Biochemist: The target is a DUF397 domain-containing protein from Nocardia nova, possibly just one domain of it: MSDMQKVDVSVWFKSTFSDHGNACVEVRICDHEVLVRDSKYVGDVAAQPMIAVRASRWHEFLETVAGRGAGGKDGLPLIDYRNDGSVSLSAGTVTLTYTRPEWDAFRDGIEHNEFDSVPSAA

The starting binder is a nanobody, numbered sequentially: QVQLQESGGGLVQPGGSLRLSCAASGSGINIFIAGWYRQAPGKQREPVAISISESYPEYAEPVKGRFTISRDNAQNKVYLQMNSLKPEDTAVYYCWLRERGRPEPSWGQGTQVTVSS

Where does it sit?

Structural biologist: Across the target's strand residues R28, E33 and L35, the helix and loops from D44 to M50, and a patch around T93. All structures and effects here are a model's predictions, and real binding may differ.

Biochemist: The first round pairs I50F in CDR2 with P105T in CDR3. The original residues rest against target V45 and A46, respectively. What happens?

Structural biologist: Computed binding goes down, so the starting design remains the parent sequence. The variant has no reliable placement, and neither replacement can be blamed alone.

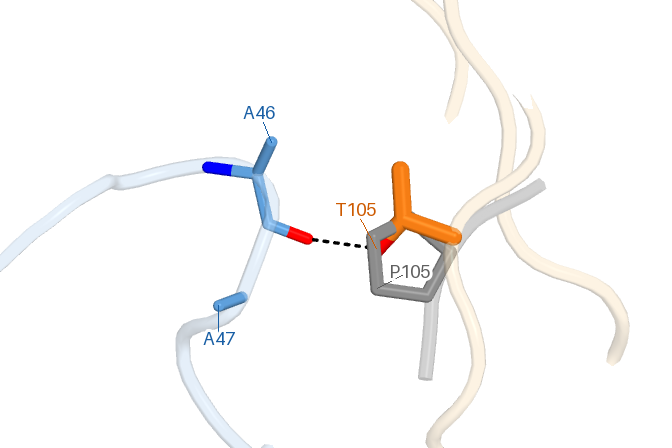
P105T beside target A46 and A47, with the old side chain gray, the new one orange and target residues blue. These views use one predicted model apiece and draw its polar contacts as dashes; the discussion ignores those that don't recur across predictions.

Biochemist: Next come Y56F and G101L. In CDR2, Y56 touches target R28 and C30 and hydrogen-bonds to D31; in CDR3, G101's backbone bonds to target T93.

Structural biologist: Computed binding holds steady, and neither is kept. F56 contacts target V9 and, through its backbone, R28. L101 retains the T93 bonds and reaches target A91 and G92. Gains and losses may cancel.

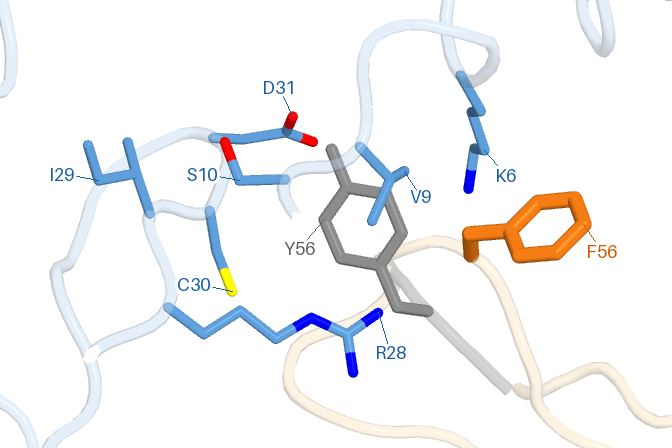
Y56F with target V9, R28, C30 and D31.

Biochemist: What about P103A? This CDR3 proline lies against target T93 and V94.

Structural biologist: The variant is predicted to bind more tightly and becomes the parent sequence. A103 still touches V94 and adds a backbone hydrogen bond to T93, perhaps because alanine has the amide hydrogen that proline lacks.

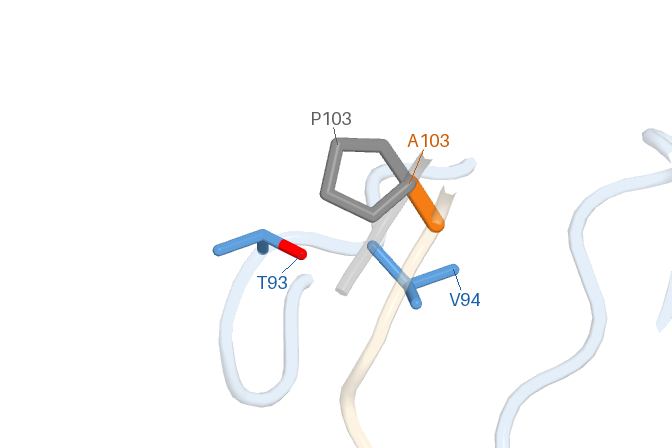
P103A with target T93 and V94.

Biochemist: And R100N in CDR3, where arginine forms a salt bridge with target E33?

Structural biologist: Computed binding goes down sharply, so arginine stays. N100 only grazes target A52. Short, neutral asparagine probably cannot make up for the charge pair.

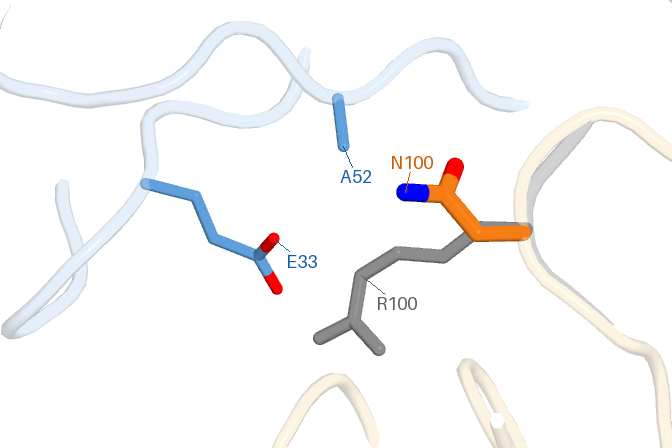
R100N with target E33 and A52.

Biochemist: Now Y56R with E58Y, both in CDR2. Y56 leans on target R28 and C30, while E58 forms a salt bridge with R28.

Structural biologist: This variant is predicted to bind far more weakly and is dropped. Its position is uncertain, but removing an acid and adding a positive charge near R28 could turn attraction into repulsion.

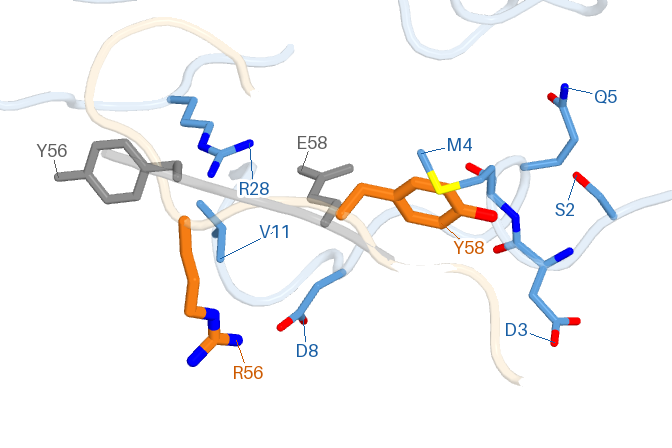
Y56R and E58Y overlaid on the parent's pose, with target D8, V11 and R28.

Biochemist: What does E58I do alone, at that same bridge to target R28?

Structural biologist: Computed binding goes down steeply, and E58 stays. No dependable pose emerges, but this single replacement suggests that the glutamate's charge matters.

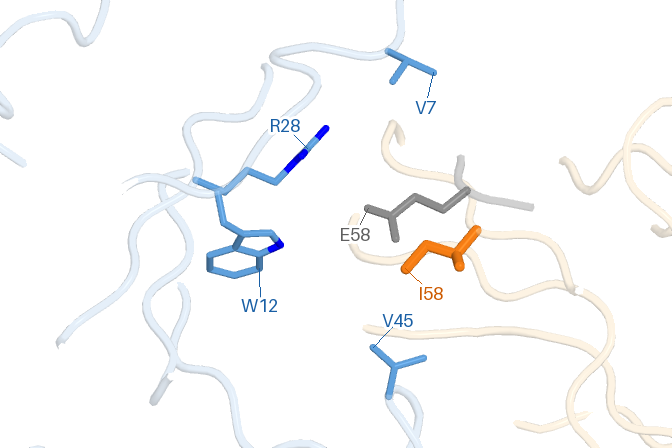
E58I with target V7, W12, R28 and V45.

Biochemist: Then R100V with A103L? R100 pairs with target E33, and A103 contacts target T93 and V94.

Structural biologist: The variant is predicted to bind much more weakly, so neither carries forward. V100 finds no stable partner, and L103 lies against target P49 instead. Losing the salt bridge may suffice to explain this, though leucine's share is unknown.

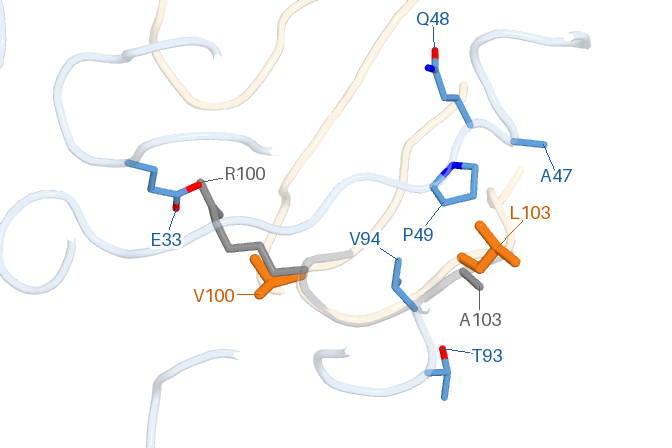
R100V and A103L with target E33, P49, T93 and V94.

Biochemist: The next round combines F32L and Y56V. F32, in CDR1, sits against target L35, M50 and A52, and Y56 against target R28 and C30.

Structural biologist: Computed binding goes up, and both enter the parent sequence. L32 only brushes phenylalanine's partners and target E33. The V56 backbone and binder S55 now hydrogen-bond to R28. Smaller side chains may let CDR2 settle there, but the credit cannot be divided.

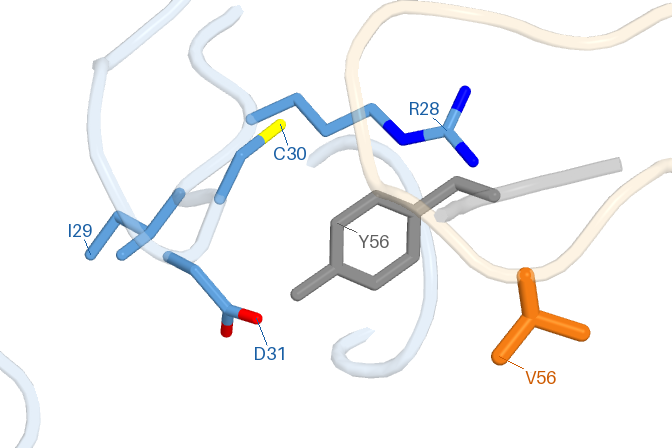
Y56V with target R28, C30 and D31.

Biochemist: What about L32P, given leucine's light contact with target E33, L35, M50 and A52?

Structural biologist: Computed binding goes down a long way, so leucine remains. The binder cannot be placed with confidence. Proline restricts the backbone and may distort CDR1.

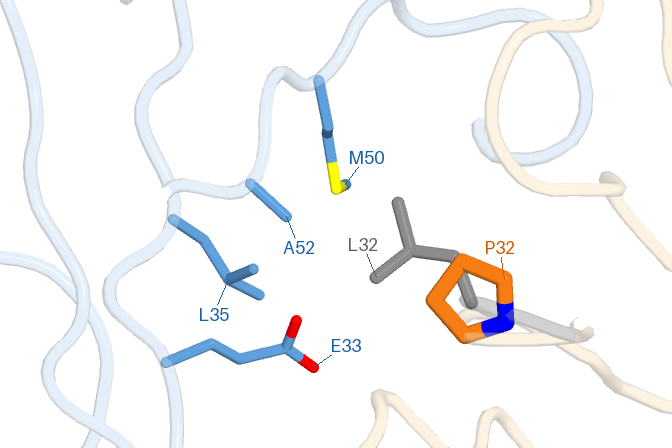
L32P overlaid on the parent's pose, with target E33, L35, M50 and A52.

Biochemist: And V56D, where valine's backbone bonds to target R28?

Structural biologist: It is predicted to bind about as tightly, and valine stays. D56 scarcely reaches R28, so the opposite charges apparently form no useful pair.

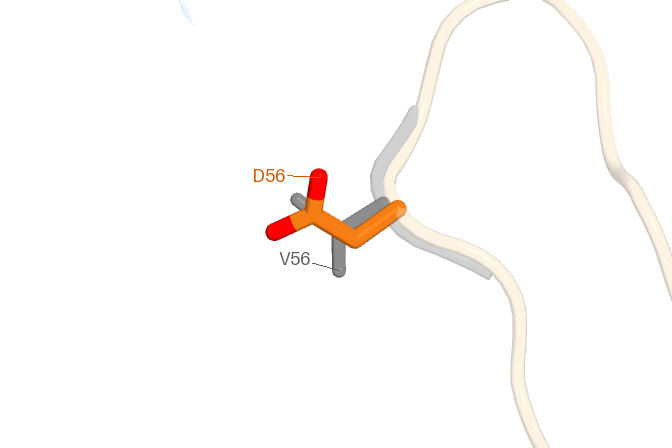
V56D, with no target residue near enough to draw.

Biochemist: What of G101K, at the backbone link to target T93?

Structural biologist: Computed binding is essentially unchanged, so glycine remains. K101 preserves the link and touches target A91, while binder S53 loses target C30. As with leucine, the backbone seems to matter more than the side chain.

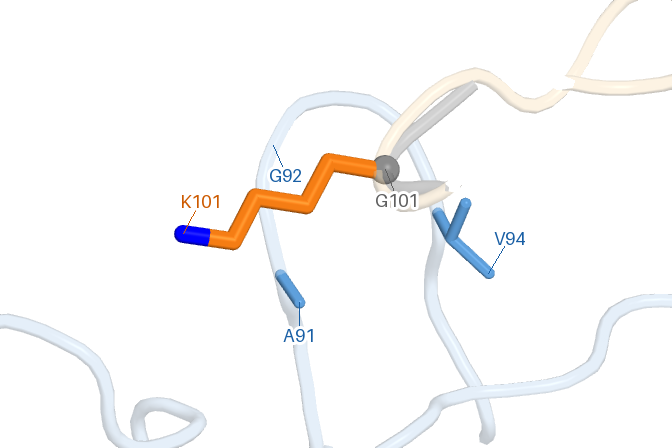
G101K with target A91, G92 and V94.

Biochemist: R100N comes up again on the current parent sequence, where R100 still pairs with target E33.

Structural biologist: It is predicted to bind far more weakly and is discarded. N100 merely skims target A52, binder S53 loses target C30, and binder A103 loses target V94. The bridge may also steady neighbouring contacts.

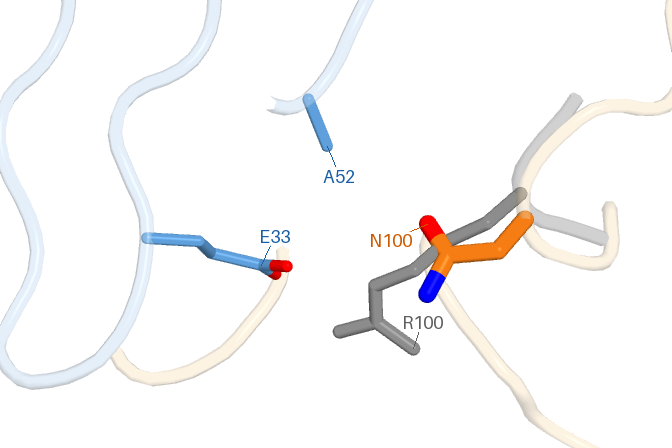
R100N with target E33 and A52.

Biochemist: How about S55T in CDR2? Serine hydrogen-bonds to target R28.

Structural biologist: Computed binding goes up, making this the parent sequence. T55 packs against R28, although binder positions 55 and 56 lose their hydrogen bonds to it. Binder S53 trades target C30 for L35, and binder E54 gains target C30 and the D31 backbone. Threonine's extra methyl may reseat the loop.

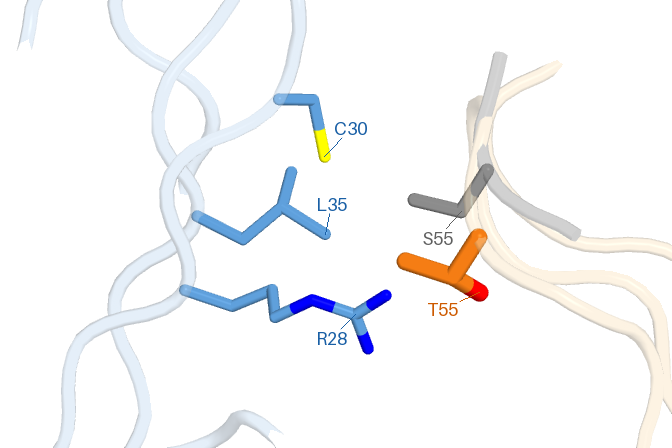
S55T with target R28, C30 and L35.

Biochemist: And I50K, where isoleucine rests on target V45?

Structural biologist: Computed binding goes down sharply, so I50 stays. K50 still touches V45 but lies near target R37. The pose shifts, and binder I52 and S53 lose target M50 and E33, respectively. Repulsion between the positive charges is a plausible cause.

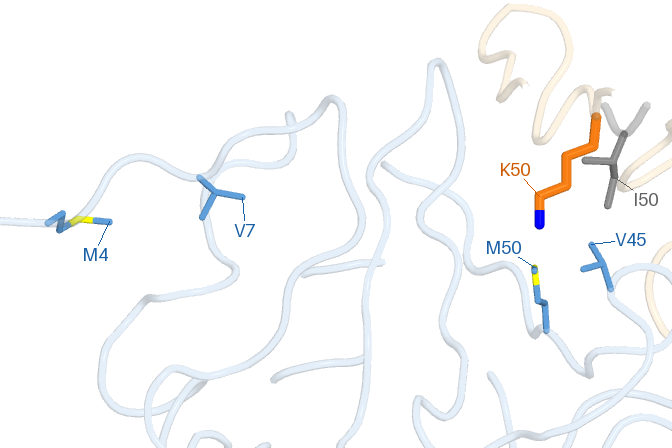
I50K with target M4, V7, V45 and M50.

Biochemist: What does V56T do? Valine now makes only glancing contact with target R28.

Structural biologist: Computed binding stays about level, and the parent sequence stands. T56 hydrogen-bonds to target D8, which may do little more than replace a bond to water.

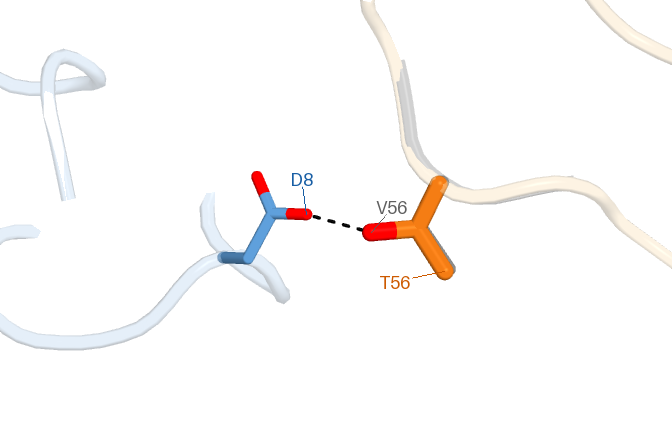
V56T with target D8.

Biochemist: And I33Y in CDR1, where isoleucine lies against target M50?

Structural biologist: It is predicted to bind much more weakly and is not kept. Y33 retains M50 and bonds to the target's Q48 backbone, while binder P105 loses target A46. The ring may crowd the interface, but these contacts do not readily explain so large a drop.

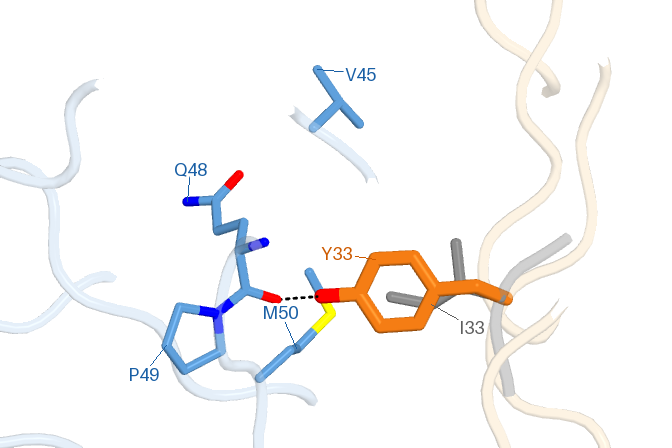
I33Y with target V45, Q48, P49 and M50.

Biochemist: Which design comes out best overall?

Structural biologist: The one carrying F32L, S55T, Y56V and P103A, predicted to bind far more tightly than the start, with a confidently modelled interface: QVQLQESGGGLVQPGGSLRLSCAASGSGINILIAGWYRQAPGKQREPVAISISETVPEYAEPVKGRFTISRDNAQNKVYLQMNSLKPEDTAVYYCWLRERGRAEPSWGQGTQVTVSS

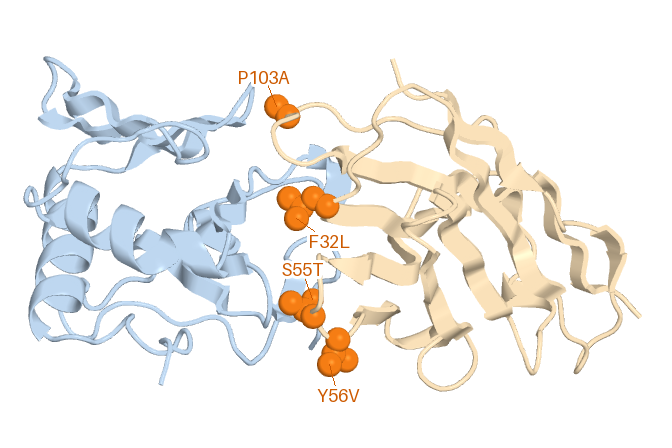
The final complex, with the target pale blue, the binder pale orange and side chains that differ from the start as orange spheres.

Biochemist: So what does this target want from a binder?

Structural biologist: The predictions favor complementary charges, with binder R100 facing target E33. They also favor keeping binder E58, although its early bridge to target R28 is not among the final contacts. Aliphatic binder residues I33, I50 and I52 suit target V45 and M50, while binder Y37, W96 and W107, never varied, cover target A46.

The target's T93 takes backbone hydrogen bonds from binder positions 101 and 103, with alanine favored at 103. Elsewhere on the binder, threonine is preferred to serine at 55, and leucine at 32 is favored together with valine at 56. Positions 56 and 101 tolerate several side chains. The predictions argue against removing R100 or E58, and against proline at 32, tyrosine at 33 or lysine at 50.